Client: The target is small ribosomal subunit protein bS6: MRKYEMMVIIDPELKEEEIKNNIEKLKGIINKNEKGKIESIDEWGKRELAYEIKRKREGYYVIYYFESEPEILEDLKKELRLNKSFLRGLIVRR

The starting antibody Fv, numbered sequentially along each chain, is: VH: QITLKESGPTLVKPTQTLTLTCTVSGFDLKISIIHWIRQPPGKALEWLGVIITKEDFAYNAAFMSRLTITKDNSKNQVVLTMNNMDPVDTATYYCARYALVVFALDYWGQGTLVTVSS VL: DIQMTQSPSSLSASVGDRVTITCKASQDVDDNLAWYQQKPGKAPKLLIYDASNRATGVPDRFSGSGYGTDFTFTISSLQPEDIATYFCQQLESYPFTFGQGTKLEIK

Folding the sequences together gives this model.
Amino acid sequence: MRKYEMMVIIDPELKEEEIKNNIEKLKGIINKNEKGKIESIDEWGKRELAYEIKRKREGYYVIYYFESEPEILEDLKKELRLNKSFLRGLIVRR
Amino acid sequence: QITLKESGPTLVKPTQTLTLTCTVSGFDLKISIIHWIRQPPGKALEWLGVIITKEDFAYNAAFMSRLTITKDNSKNQVVLTMNNMDPVDTATYYCARYALVVFALDYWGQGTLVTVSS
Amino acid sequence: DIQMTQSPSSLSASVGDRVTITCKASQDVDDNLAWYQQKPGKAPKLLIYDASNRATGVPDRFSGSGYGTDFTFTISSLQPEDIATYFCQQLESYPFTFGQGTKLEIK
């Protein structure tokens, strides 16, 4: 397994439960078939964006610290691309 | 107004430890990511490392044995410490903010030139 | 480590010329690539992020393109104030390496 950091911005206009569900969805992808492991999650919460994204000026910031097999990254990238609740996402290899 | 400013000694003798302080304003350091980069005179930029939280950081392997980056959110300061300085470490040292919305270094300090010589 | 190779290393052009600079990554970085302008004695300034998006306040004459390993930065009509060194940086994997730079001069 390799170590990664994933930084995501969630649509701040979602209800709190929906934001929580999206956070848990990414955790579920990382833990899939024991091919990944969460080390920690930092919720930085709702913050003003320095630049507008998808007509939003705020975002809900979350940072995931995890280990996984590389194939988990494809599942994460697909979720970030297809799920419109995520305004931005970036995965960095440590 | 977003600013970053590097401060510390401009002259260091070989084998000494360099300590540089990046003081930030105009944004909340607690929820910000700061990188350190250096540029030897007339040469390319070299990425040194990043600090995300007080407990989460990463260093370029080339400097890992000599480099420490720490973050003091109450003082709005990030501190770079580099041990065992050598004349080849002469460079301008920058701190820069990594903007999560663009995933790039959107604001840089003005830089401080550190000369390592006897 | 991902190596970033820029070309050319230096370039001389006239005001009004179209200038093209390339950056090649040794590994796939998707679109996680930035371009910076550094004028003499100054800190770098972010121009392009995500390979193709202009940062706030950056003139329309600056553009970027590419995905994967091959990236291009273009100045559509060179202005006198564009004299600088230009750097690419990958932000896919630590260490976040830079290209060696392209020094742009006016004829």

Consultant: Every structure and binding outcome here is predicted rather than measured.

Client: In which direction does heavy-chain D56F+L100W push predicted binding? Asp56 hydrogen-bonds to target Tyr65 and pairs with Arg94, close to the like-charged Glu5. Heavy-chain Leu100 rests against target Met7, Trp44 and Tyr61.

Consultant: Downward, by prediction, so the starting design remains the reference. No reliable binding arrangement emerges. Lost polar contacts or crowding by the larger rings could be responsible.

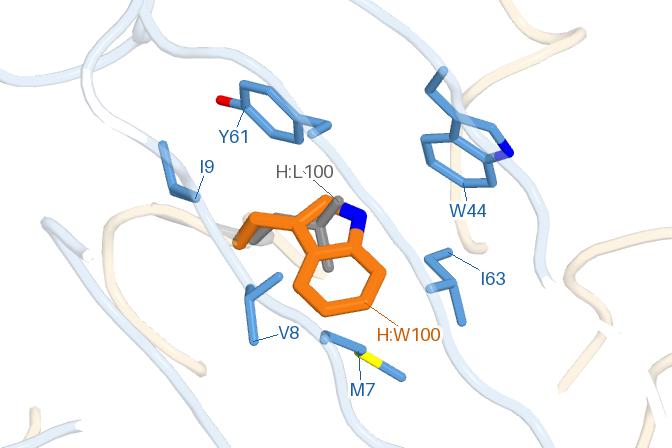
Heavy-chain L100W is overlaid on the reference pose near target Met7, Trp44 and Tyr61, with the old side chain gray, the new one orange and target residues blue. Throughout, dashed lines are the polar contacts of just the one model drawn; some don't hold up in repeat predictions, and the text doesn't count them.

Client: How does heavy-chain I31Y alter recognition? Ile31 lies against target Trp44 and Arg47.

Consultant: Predicted recognition improves greatly, and this variant becomes the reference. Tyr31 keeps both partners, although light-chain Thr56 loses contact with target Tyr51. An aromatic ring probably suits the flat indole and guanidinium groups better than a branched chain does.

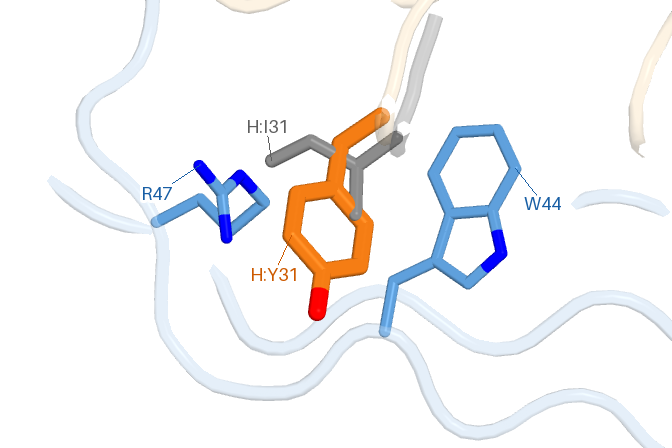
Heavy-chain I31Y is shown with target Trp44 and Arg47.

Client: Is light-chain Q27F expected to be a stronger binder than the reference? Gln27 hydrogen-bonds to target Arg93.

Consultant: No, it is predicted to be about equivalent and is not kept. Phe27 only grazes that arginine, suggesting the hydrogen bond contributes little.

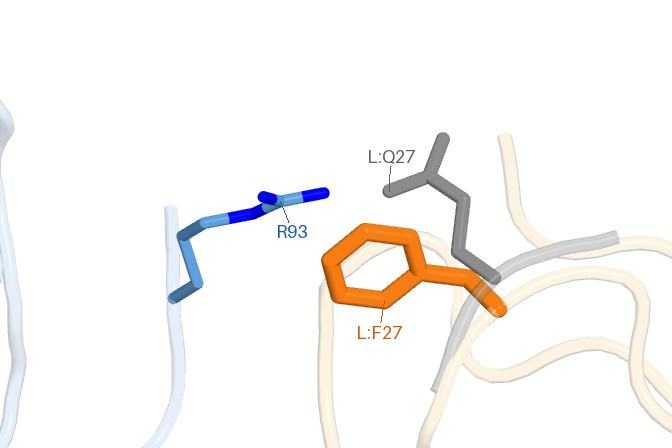
Light-chain Q27F appears beside target Arg93.

Client: Is heavy-chain Y31E + light-chain Y94V predicted to bind less or more avidly? Tyr31 contacts target Trp44 and Arg47. Light-chain Tyr94 hydrogen-bonds to target Glu5, touches Val92 and Arg94, and pairs backbones with Arg93.

Consultant: Far less avidly, the predictions say, with no dependable placement on the target. Two aromatic contacts disappear together, so this variant cannot apportion the loss.

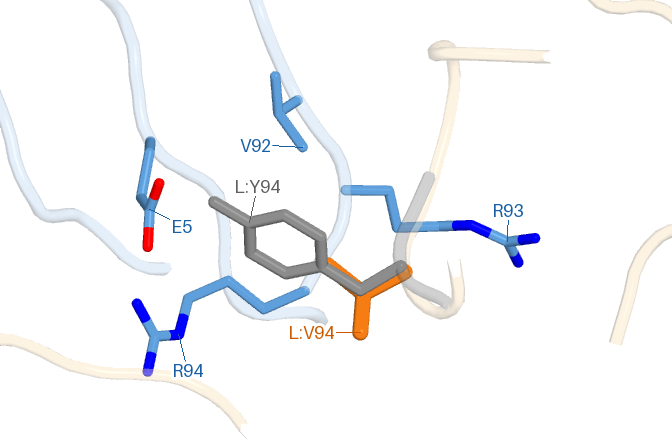
Light-chain Y94V is overlaid on the reference pose with target Glu5, Val92, Arg93 and Arg94.

Client: Which way does heavy-chain Y31E alone push computed binding, replacing the ring against target Trp44 and Arg47?

Consultant: Steeply downward in the model, again without a trustworthy structure. Glutamate might seem a partner for arginine, but it probably cannot replace the ring's broad packing surface. This substitution suffices for a large loss, leaving the effect of light-chain Y94V unknown.

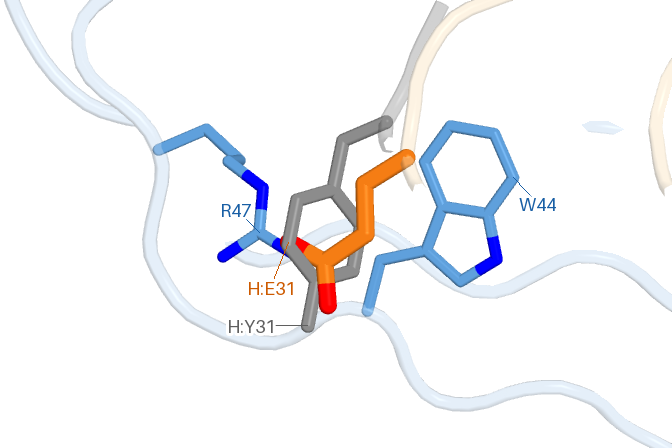
Heavy-chain Y31E is shown with target Trp44 and Arg47.

Client: How does light-chain D30P affect recognition? Asp30 forms a salt bridge with target Lys77.

Consultant: Predicted recognition worsens. Pro30 makes no consistent target contact, while heavy-chain Val101 gains one with target Ala50, and light-chain Thr56 with target Tyr51. The missing charge pair is a likely cause, though proline may also distort the loop.

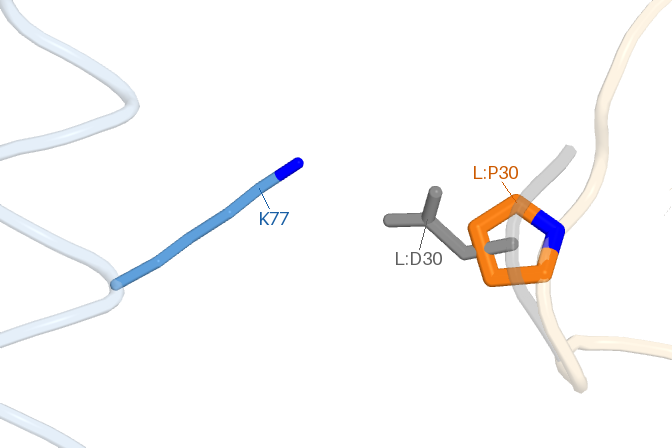
Light-chain D30P appears with target Lys77.

Client: Is heavy-chain Y31L, at the tyrosine touching target Trp44 and Arg47, expected to give a stronger binder?

Consultant: No, it is predicted to be weaker. Leu31 touches the same pair, and light-chain Thr56 regains target Tyr51. Since leucine and isoleucine both trail tyrosine, hydrophobicity alone seems insufficient to match the ring.

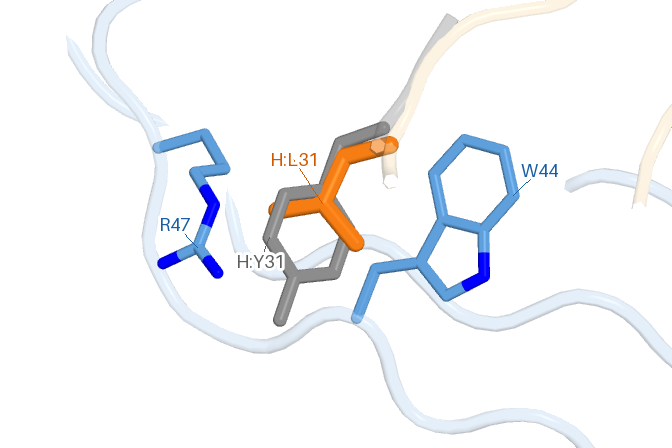
Heavy-chain Y31L is drawn beside target Trp44 and Arg47.

Client: Is heavy-chain Y98E+V102K expected to bind less or more avidly? In CDR-H3, Tyr98 contacts target Met7, and Val102 contacts target Tyr51.

Consultant: Much less avidly, by prediction, and the complex is too uncertain to read contacts from. Both substitutions put charges against largely nonpolar partners, where shedding water is probably costly.

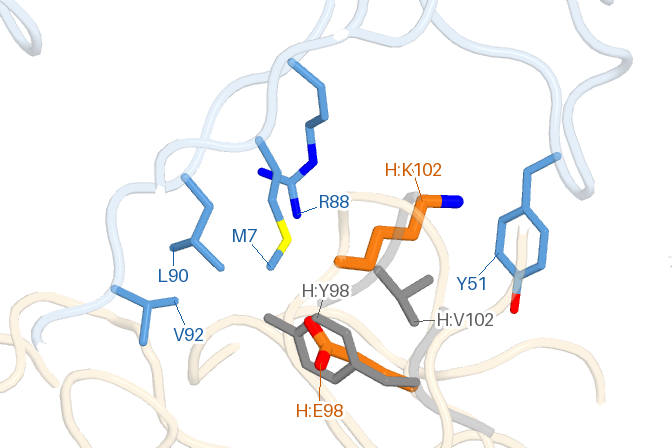
Heavy-chain Y98E+V102K is overlaid on the reference pose among target Met7, Tyr51, Arg88, Leu90 and Val92.

Client: Where does heavy-chain Y31L + light-chain F96L take modelled binding? Tyr31 lies on target Trp44 and Arg47, and Phe96 on target Val92.

Consultant: Sharply downward in the predictions, with no credible docking. Heavy-chain Y31L alone costs less, which suggests that the light-chain Phe96 ring supplies packing that leucine cannot, at least in this combination.

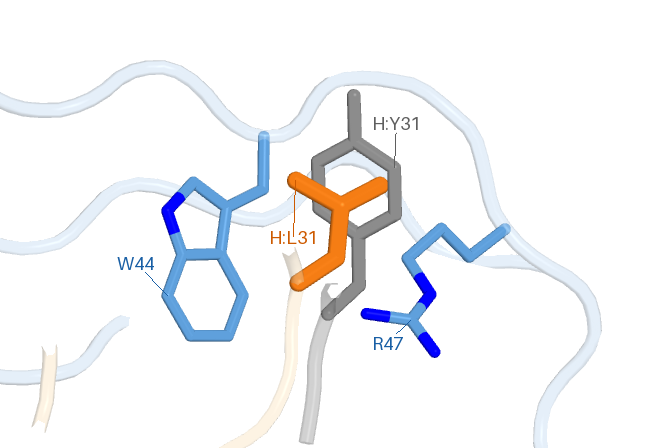
Heavy-chain Y31L appears with target Trp44 and Arg47.

Client: How does heavy-chain D56N + light-chain S93A alter recognition? In the reference, Asp56 touches target Tyr65, while Ser93 touches and hydrogen-bonds to target Arg93.

Consultant: Predicted recognition improves greatly, making this the reference. Heavy-chain Asn56 stays against target Tyr65 and adds a hydrogen bond to target Asp42. Light-chain Ala93 keeps its packing without the hydrogen bond. A neutral amide that donates hydrogen bonds plausibly suits an acidic neighbour better than aspartate does, but either substitution could contribute.

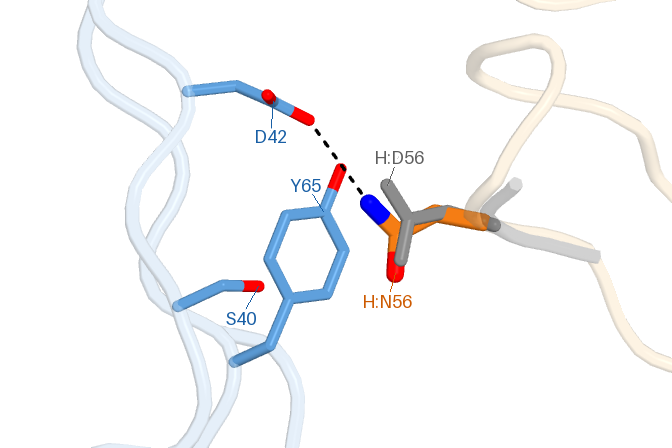
Heavy-chain D56N is shown with target Ser40, Asp42 and Tyr65.

Client: Is heavy-chain F57M+R97S expected to be stronger than that reference? Phe57 makes a backbone hydrogen bond to target Arg94, and Arg97 just brushes target Ala50.

Consultant: No, it is predicted to be far weaker, with no settled binding geometry. Those contacts do not readily explain so large a loss; the original side chains may support the antibody's loops.

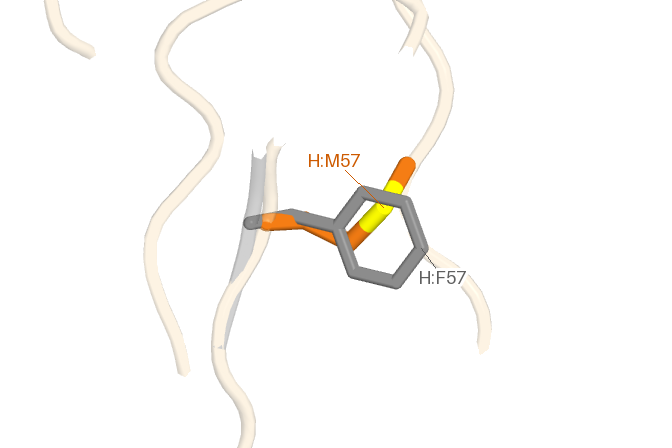
Heavy-chain F57M is overlaid on the reference pose, with no target residue near enough to draw.

Client: Is heavy-chain I52D predicted to bind less or more avidly? Ile52 sits against target Trp44.

Consultant: Far less avidly in the model. Asp52 touches and hydrogen-bonds to target Tyr65, but lies near target Asp42. Heavy-chain Asn56 and Asp106 lose their hydrogen bonds to target Asp42 and Tyr51, respectively, and heavy-chain Ile33 leaves target Met7. Repulsion and lost packing probably outweigh the new bond.

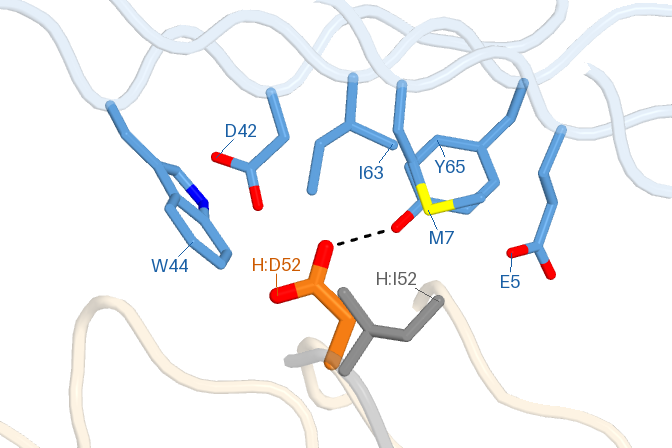
Heavy-chain I52D is drawn among target Glu5, Met7, Asp42, Trp44 and Tyr65.

Client: In which direction does heavy-chain L100I + light-chain A55L push computed binding? Leu100 contacts target Met7, Trp44 and Tyr61; light-chain Ala55 has no stable target partner.

Consultant: Upward, by prediction, and this becomes the reference. Heavy-chain Ile100 keeps target Met7 and Tyr61, trading Trp44 for Ile9 and Ile63. Light-chain Leu55 reaches target Tyr51, and heavy-chain Val101 gains target Ile9 and Ala50. A closer nonpolar fit seems likely, though neither substitution can take sole credit.

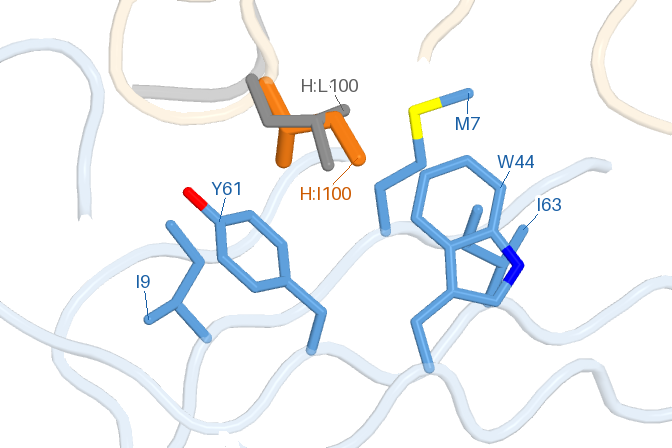
Heavy-chain L100I is shown with target Met7, Ile9, Trp44, Tyr61 and Ile63.

Client: What does heavy-chain V101L + light-chain Y94N do to recognition? Val101 touches target Ile9, Leu49, Ala50, Tyr51 and Ile53, with a backbone hydrogen bond to Arg88. Light-chain Tyr94 engages target Glu5 and Val92 through Arg94.

Consultant: Predicted recognition worsens severely, and no convincing complex emerges. Leucine may overfill the valine's niche, asparagine may lack the tyrosine's reach and surface, or both.

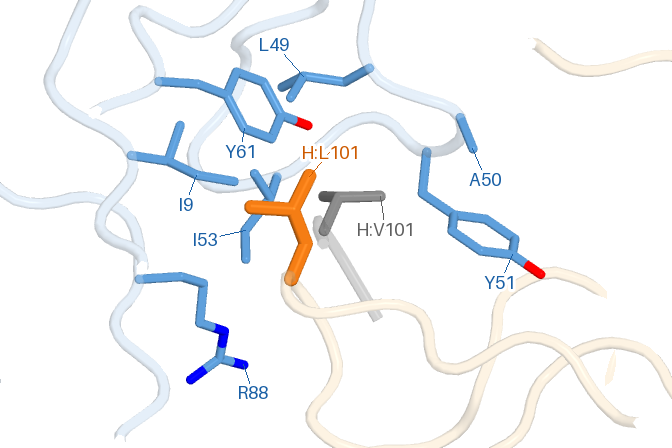
Heavy-chain V101L appears among target Ile9, Leu49, Ala50, Tyr51, Ile53 and Arg88.

Client: Is light-chain V29I expected to be a stronger binder? Val29 makes no persistent target contact.

Consultant: No, predicted binding is roughly equivalent, so the reference stands. Ile29 also lacks a steady target partner, which probably explains why the extra carbon matters little.

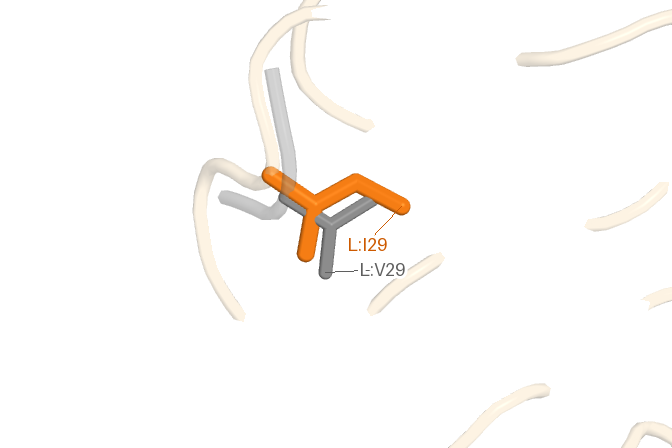
Light-chain V29I is shown with no target residue within drawing range.

Client: Which design ranks highest overall?

Consultant: The one carrying heavy-chain I31Y+D56N+L100I and light-chain A55L+S93A, which has a confidently modelled interface and far better predicted binding than the start: VH: QITLKESGPTLVKPTQTLTLTCTVSGFDLKYSIIHWIRQPPGKALEWLGVIITKENFAYNAAFMSRLTITKDNSKNQVVLTMNNMDPVDTATYYCARYAIVVFALDYWGQGTLVTVSS VL: DIQMTQSPSSLSASVGDRVTITCKASQDVDDNLAWYQQKPGKAPKLLIYDASNRLTGVPDRFSGSGYGTDFTFTISSLQPEDIATYFCQQLEAYPFTFGQGTKLEIK

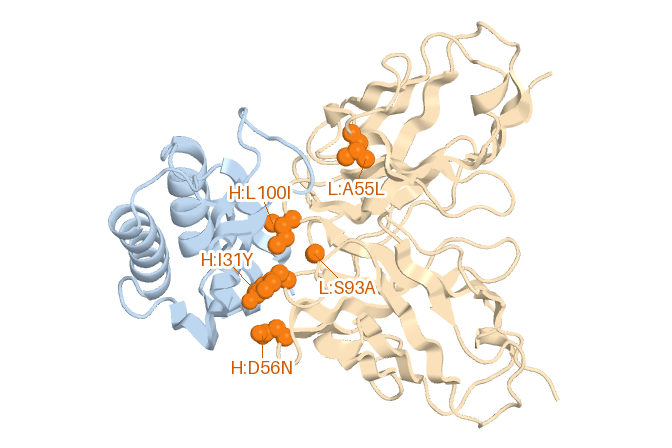
The whole complex shows the target in pale blue and the binder in pale orange, with side chains that differ from the start as orange spheres.

Client: What does this target want from a binder?

Consultant: The predictions favor tyrosine at heavy-chain 31, against target Trp44 and Arg47, and nonpolar isoleucine over aspartate at heavy-chain 52. With evidence only from paired substitutions, they favor heavy-chain Asn56 beside target Asp42, together with light-chain Ala93, and heavy-chain Ile100 on the target's hydrophobic strands, together with light-chain Leu55 on target Tyr51.

They also support keeping heavy-chain Tyr98, Val101 and Val102 for nonpolar packing, aromatic light-chain Tyr94 and Phe96 around target Val92, and heavy-chain Phe57 and Arg97, though none is changed alone. Light-chain Asp30 is preferred to proline opposite target Lys77. The predictions argue against acids at heavy-chain 31 and 52 and, more tentatively, against charge or extra bulk where CDR-H3 meets the target's nonpolar surface.